The target is a bacterial rubrerythrin diiron-binding domain-containing protein: MNPHLKRQEVGLRTVNPGKAGFQINKEESMDASVQKMAEVLKAAIEVEKNGMKTFSQFAEQTQDESGKRVFLRLAGDEKEHQDILEKQLRGLNETGRWEQVEIPVSQVEKLLPKIRERAREVQGESGIGEKEALKTALDLERKTADFFREKAREVEHPQARDFFHRLAEWEDAHYELIQAELDSINNTGMWFGVPEFRMDGQF

The starting design is a helical minibinder: MTDLERFRELVRFAASERGGDEEELERFAEAVAGLSLREAHRLFFEALAELQREHPEDFQPREITRALKGLRRFMRALARRQR

Structure prediction before any mutation:
């Protein structure tokens, strides 16, 4: 037992042949941090998979072409987020270090196709079901943003914290898009449509 | 000034830290009060898409979130003027 020596002596530059107590604490801290980041990434991947599936299902259920494209865009964005997270997890597992991944800028040909506006009265049948899908999507995005903010607080690595804060900001943008669509349906009976722009910005 | 140019100014304002200033959003709505809600919506997103292509570093998720919040306020103001 090394009372004063162990807590202070483990900070020494040389390894004591008979004792490695402070190195054990350092190694446990590093392993725990990497394991925690991996756990958080895995949970985030499942959240994004669920979001992608949910938005794809809403797109299938939506009759209006503009509304369908909104949900397809949201599903596509969630897929991109999933891919980012999977790449980050793969890198963390391979190197044992957090190395920030980079995402290519979206290409124009990846953007949603042009939407022909064909007026179908959304009020009544379609509007009711579509409003419920939008309200569910709104709640999902709020919870996902909160989830990422919570996970940012759970990781110690500064770049990992920033990464999860950025994910939360991406979901905030989704939340506001969904709100805008809901407002449009409430005020005009029509969907806006999703123009060509990158919701998640550029890394 | 074209309508698209006006909407580029609106988008820049809405994305800024001052984009929540409802008096300024009301002034934008008054300036384009002749546009239908659908046209105004289309132009806003067209302007946002153009600005993001031109200056991607200035339109990250935070700026986009602000812009979309501003859009909602602007559209309410425009809708009120058309009643």
């Amino acid at each position: 037992m090394n009372p004063h020596l162990k807590r202070q002596e483990v900070g020494l530059r040389t390894v004591n042949p008979g004792k490695a107590g402070f190195q054990i604490n350092k190694e446990e801290s590093m392993d725990a941090s990497v394991q925690k980041m991996a756990e958080v990434l895995k949970a985030a991947i499942e959240v994004e998979k669920n979001g992608m599936k949910t938005f794809s299902q809403f797109a299938e259920q939506t009759q209006d072409e503009s509304g369908k494209r909104v949900f397809l865009r949201l599903a596509g964005d969630e897929k991109e987020h999933q891919d980012i997270l999977e790449k980050q997890l793969r890198g963390l597992n391979e190197t044992g270090r957090w190395e920030q991944v980079e995402i290519p800028v979206s290409q124009v040909e990846k953007l949603l196709p042009k939407i022909r506006e064909r007026a179908r009265e959304v009020q009544g049948e379609s509007g009711i079901g579509e409003k419920e899908a939008l309200k569910t999507a709104l709640d999902l995005e709020r919870k996902t943003a909160d989830f990422f903010r919570e996970k940012a607080r759970e990781v110690e690595h500064p770049q990992a914290r920033d990464f999860f804060h950025r994910l939360a900001e991406w979901e905030d943008a989704h939340y506001e898009l969904i709100q805008a669509e809901l407002d449009s349906i409430n005020n005009t009976g029509m969907w806006f449509g999703v123009p060509e722009f990158r919701m998640d910005g550029q890394f | 000034m074209t309508d698209l140019e006006r909407f580029r100014e609106l988008v820049r304002f809405a994305a800024s830290e001052r984009g929540g200033d409802e008096e300024e959003l009301e002034r934008f709505a008054e300036a384009v009060a002749g546009l239908s809600l659908r046209e105004a919506h289309r132009l806003f997103f067209e302007a946002l898409a153009e600005l993001q292509r031109e200056h991607p570093e200035d339109f990250q998720p935070r700026e986009i979130t602000r812009a979309l919040k501003g859009l909602r306020r602007f559209m309410r103001a425009l809708a009120r003027r058309q009643r």

The site combines a helical stretch of the target, Glu169 to Thr188, with the loop from Met190 to Gly201. Acidic side chains lie among hydrophobic ones such as Leu177, Phe192 and Phe197, facing the binder's helices 3 and 4. Below, residues numbered under 100 are the binder's, and all others are the target's. Every structure and outcome here is computed, not measured.

## Step 1: Phe45 and Leu48

Q: Phe45 rests against the target's Pro195 and Phe197, and Leu48 against Phe197. With leucine in place of Phe45 and isoleucine in place of Leu48, does predicted binding match, exceed or fall short of the starting design's?

A: It falls far short, and no reliable pose emerges. The smaller leucine and β-branched isoleucine may fit Phe197 poorly, though their effects cannot be separated.

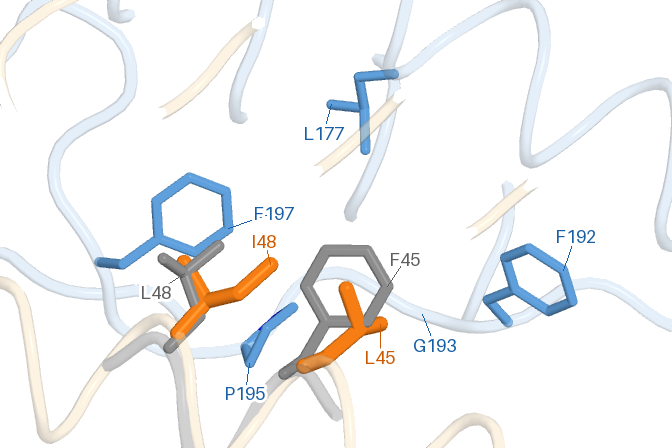
Leucine at 45 and isoleucine at 48 on the earlier pose near Pro195 and Phe197, with old side chains gray, new ones orange and target residues blue. Only one of the repeated predictions is pictured each time, with dashes for its possible hydrogen bonds; the text goes by what most predictions agree on, which may be fewer bonds.

## Step 2: Ile64 and Lys69

Q: Ile64 touches the target's Met199, and Lys69 its Glu176. Is a variant with phenylalanine in place of Ile64 and proline in place of Lys69 predicted to outperform the current lead?

A: No, it does far worse, with its placement uncertain. Proline may disrupt helix 4, and the ring may crowd the interface.

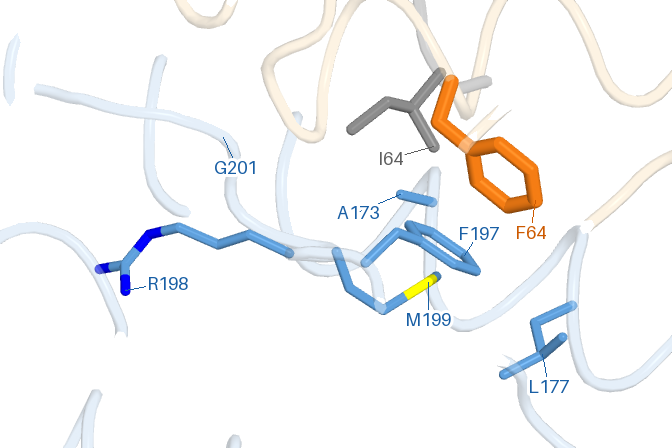
Phenylalanine at 64 on the earlier pose, near Phe197 and Met199.

## Step 3: Lys69

Q: Lys69 lies against the target's Glu176. Which is predicted to bind more tightly, the current lead or a variant with asparagine in place of Lys69?

A: The current lead; the variant finds no dependable pose. A long, positive side chain probably suits this acidic neighbor, and neither asparagine nor proline supplies one.

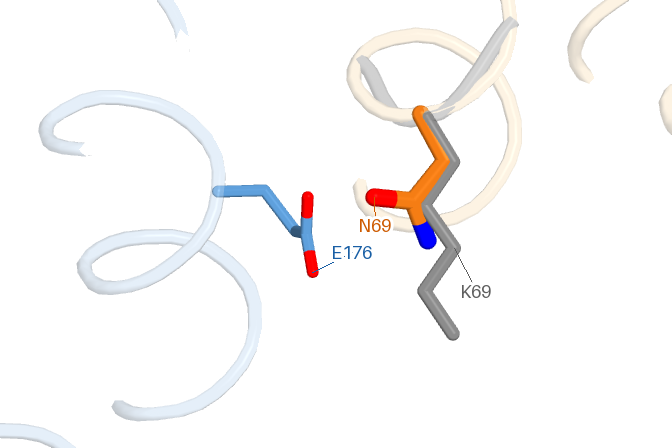
Asparagine at 69 on the earlier pose, beside Glu176.

## Step 4: Pro61 and Ile64

Q: Pro61 nestles against the target's Glu169, Trp170 and Asp200, while Ile64 meets Met199. With arginine in place of Pro61 and methionine in place of Ile64, does predicted binding hold, rise or fall?

A: It falls sharply, without a settled pose. Two flexible side chains may fit less snugly than the compact originals, but either mutation could be responsible.

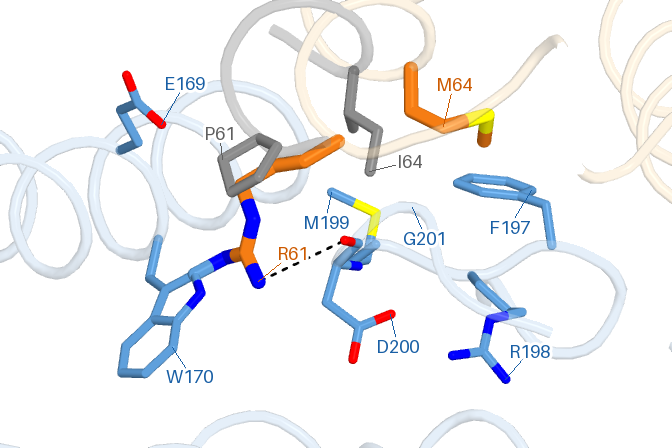
Arginine at 61 and methionine at 64, with Glu169, Trp170, Met199 and Asp200.

## Step 5: His41

Q: His41 contacts the target's Phe192. Is threonine in place of His41 expected to improve on the current lead?

A: Yes, greatly, and this variant becomes the current lead. Threonine keeps the contact and Phe45 now reaches Phe192 too, although Pro56 leaves Gln202. The smaller side chain may let the two aromatic rings meet.

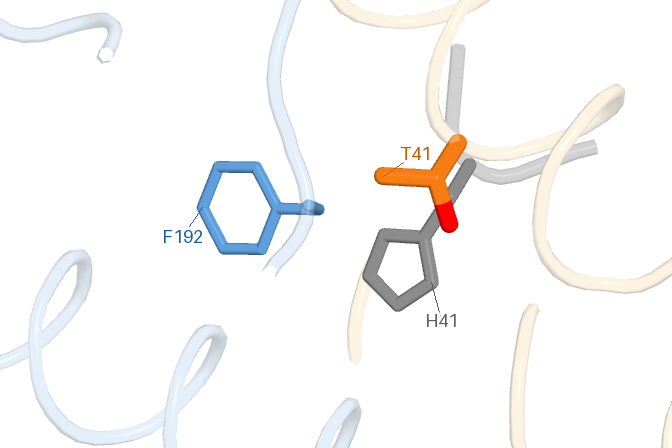
Threonine at 41, beside Phe192.

## Step 6: Glu24 and Ala79

Q: Neither Glu24, in helix 2, nor Ala79, in helix 4, touches the target steadily. Which has tighter predicted binding, the current lead or a variant with arginine in place of each?

A: The variant, and both mutations carry forward. Arg79 hydrogen-bonds to the target's Asn187, while Arg24 makes no lasting contact. The pose shifts, costing Arg72 its Ala180 contact and a salt bridge to Glu176. The new bond or added positive charge near an acidic site may help; neither mutation is tested alone.

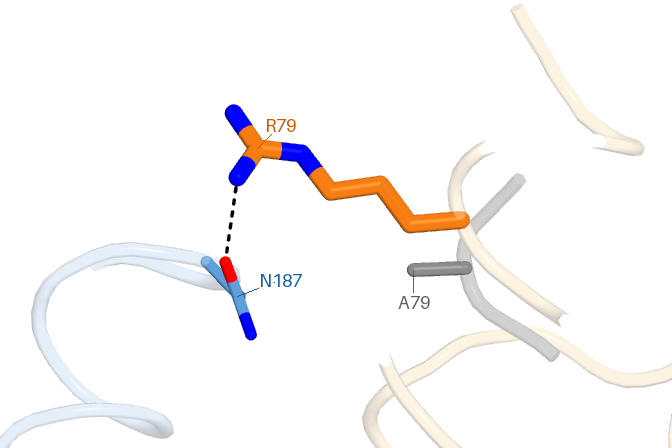
Arginine at 79, with Asn187.

## Step 7: Glu50

Q: Glu50, in helix 3, has no steady partner on the target. With glutamine in place of Glu50, does predicted binding match, exceed or fall short of the current lead's?

A: It falls far short. Glutamine makes no steady contact either, but the binder moves and Arg72 trades its salt bridge with Asp183 for one with Glu176. These contacts do not readily explain so large a drop.

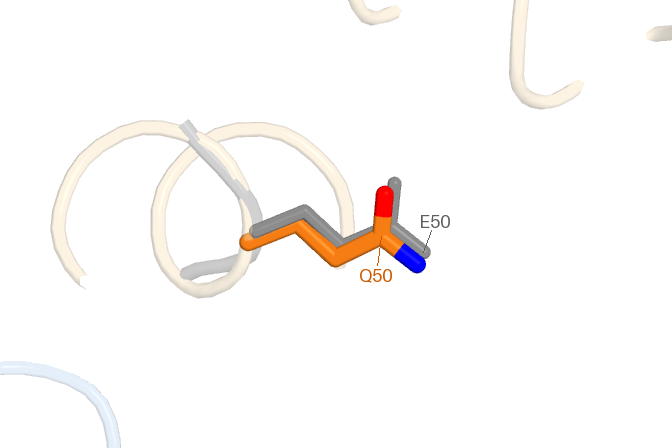
Glutamine at 50, with the old binder laid onto the new pose and no target residue close enough to draw.

## Step 8: Leu68

Q: Leu68 presses against the target's Glu176 and Leu177. Is serine in place of Leu68 predicted to outperform the current lead?

A: No, it does much worse. Serine touches only Glu176. In the altered pose, Phe45 gains Ala180 while Gln52 and Ile64 leave Val108. A small polar side chain probably leaves Leu177 poorly covered.

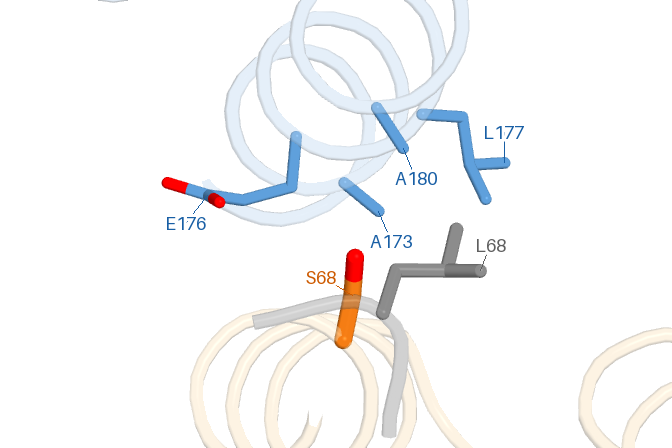
Serine at 68, with Glu176 and Leu177.

## Step 9: Glu46

Q: Glu46 only grazes the target's Val194. Which is modelled to bind more tightly, the current lead or a variant with phenylalanine in place of Glu46?

A: The current lead, by a wide margin. The ring meets Arg116, outside the main site, and the pose changes. Its bulk may push the binder out of a better fit.

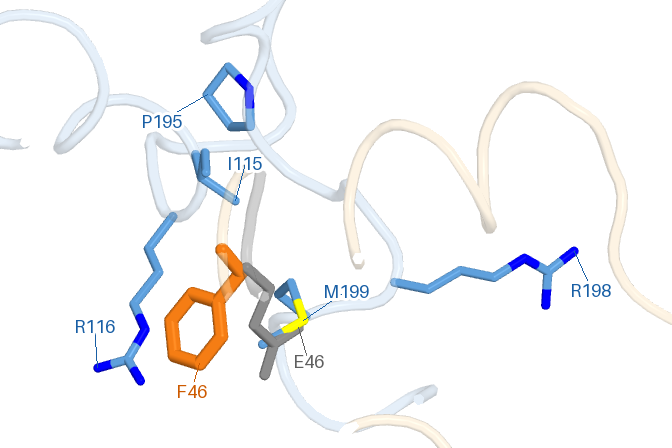
Phenylalanine at 46, near Arg116 and Pro195.

## Step 10: Arg62 and Arg81

Q: Arg62 forms a salt bridge with the target's Glu169, whereas Arg81 has no steady contact. With asparagine in place of Arg62 and alanine in place of Arg81, does predicted binding hold, rise or fall?

A: It rises sharply, and both mutations join the current lead. Asn62 hydrogen-bonds and packs to Glu169, while Ala81 stays clear of the target. The binder resettles, losing contacts with Val108 as Phe45 gains Leu177, Pro195 and Phe197. That fuller packing may explain the gain, which belongs to the pair.

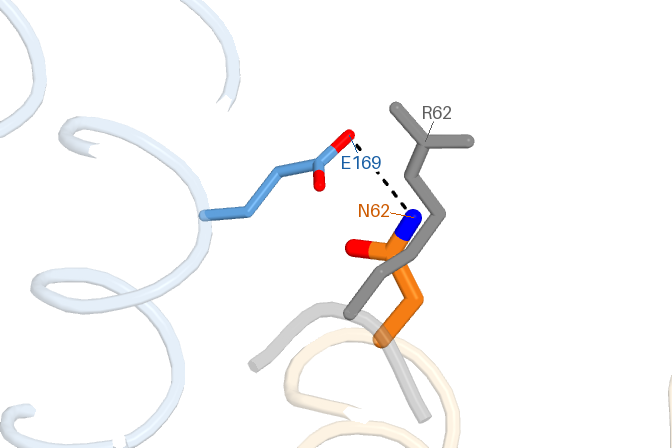
Asparagine at 62, beside Glu169.

## Step 11: Leu48 and Leu68

Q: Both leucines touch the target's Phe197, and Leu68 also meets Glu176 and Leu177. Are isoleucine in place of Leu48 and valine in place of Leu68 together expected to beat the current lead?

A: No, they do far worse and give no trustworthy pose. Valine, like serine, may be too short, but the isoleucine could also contribute.

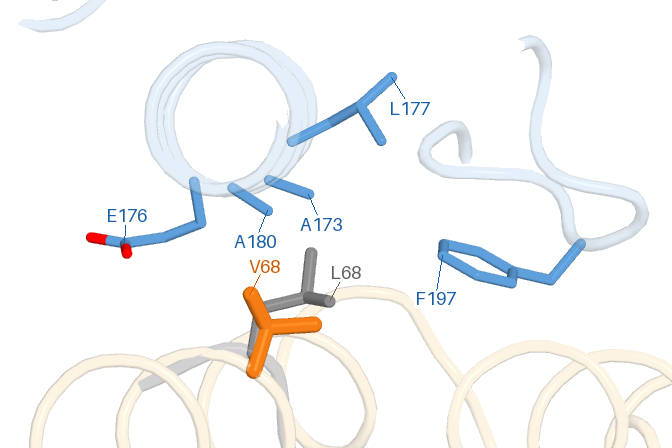
Valine at 68 on the earlier pose, near Glu176, Leu177 and Phe197.

## Step 12: Phe45

Q: Phe45 now spans the target's Leu177, Phe192, Pro195 and Phe197. Which has tighter predicted binding, the current lead or a variant with isoleucine in place of Phe45?

A: The current lead, by far. Isoleucine reaches only Phe192 and Pro195, and Thr65 loses its hydrogen bond to the Ala173 backbone. Bridging helix and loop seems to take a broad ring, consistent with the earlier leucine variant.

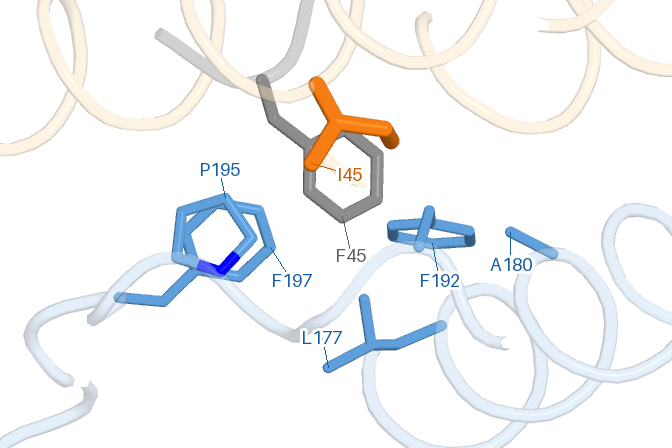
Isoleucine at 45, with Leu177, Phe192, Pro195 and Phe197.

## Step 13: Pro61 and Thr65

Q: Pro61 meets the target's Glu169, Trp170 and Asp200; Thr65 touches Glu176 and hydrogen-bonds to the Ala173 backbone. With tryptophan in place of Pro61 and lysine in place of Thr65, does predicted binding hold, rise or fall?

A: It falls steeply, leaving the pose unresolved. Both replacements are larger and Thr65's hydroxyl is gone, so crowding or the missing bond could be responsible.

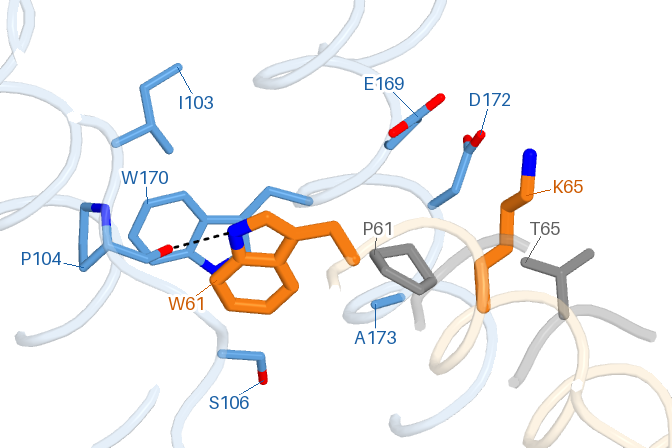
Tryptophan at 61 and lysine at 65, near Glu169, Trp170 and Ala173.

## Step 14: Ala49

Q: Ala49 sits against the target's Glu196 and Phe197. Is leucine in place of Ala49 predicted to outperform the current lead?

A: No, it does far worse. The binder shifts and leucine meets Leu112 instead. Phe45 loses Leu177 and Phe197, and Gln52 loses its hydrogen bond to the Arg198 backbone. There is probably too little room against the loop.

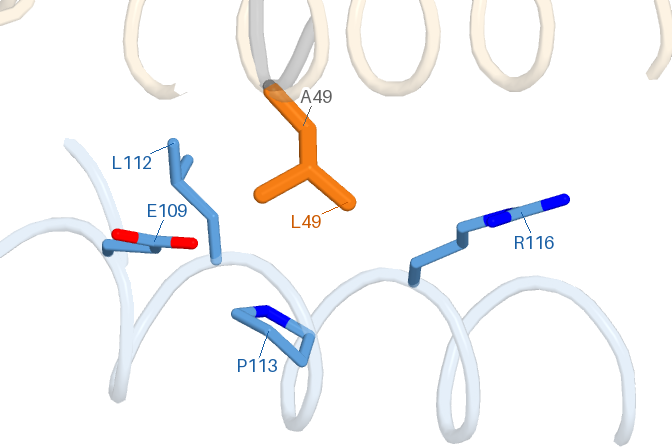
Leucine at 49 near Leu112, with the old binder laid onto the new pose.

## Step 15: Pro61

Q: Pro61 tucks against the target's Glu169, Trp170 and Asp200. Which is expected to bind more tightly, the current lead or a variant with leucine in place of Pro61?

A: The current lead, by a large margin. Leucine keeps only Trp170, and as the pose moves, Phe45 loses Leu177 and Pro195. Proline's compact, rigid ring probably suits this spot, in keeping with the arginine and tryptophan variants.

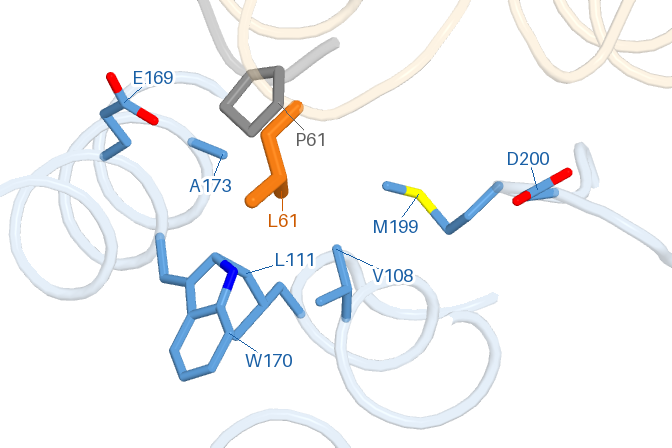
Leucine at 61, with Glu169, Trp170 and Asp200.

## What the target wants

The best design, from step 10, carries Arg24, Thr41, Asn62, Arg79 and Ala81 and is predicted to bind far better than the start: MTDLERFRELVRFAASERGGDEERLERFAEAVAGLSLREATRLFFEALAELQREHPEDFQPNEITRALKGLRRFMRALRRAQR

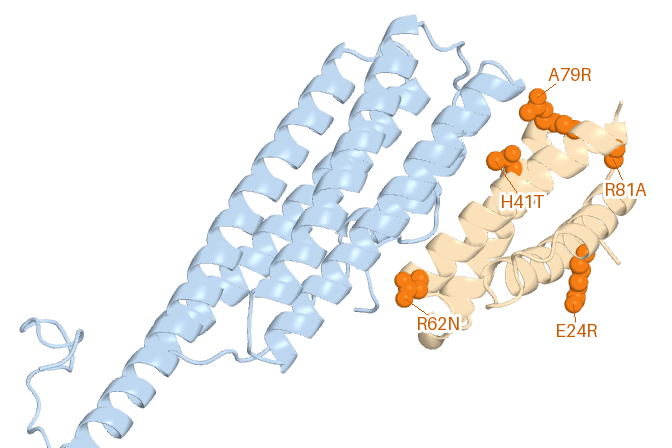
The final complex, with the target pale blue, the binder pale orange and side chains that differ from the start as orange spheres.

The predictions favor a hydrophobic center on the target's Leu177, Phe192, Pro195 and Phe197, built from the binder's aromatic Phe45 and its leucines at 48 and 68. Around it they favor compact side chains: threonine at 41, alanine at 49 and proline at 61.

Polar contacts complete the modelled interface. Arg38, Gln52 and Thr65 hydrogen-bond to the target's backbone, Asn62 to Glu169 and Arg79 to Asn187, while the long, positive Lys69 and Arg72 meet Glu176 and Asp183.

The predictions disfavor shrinking 45 or 68, adding bulk at 46, 49 or 61, and replacing Lys69 with asparagine. They also favor keeping Glu50, although it makes no steady contact with the target.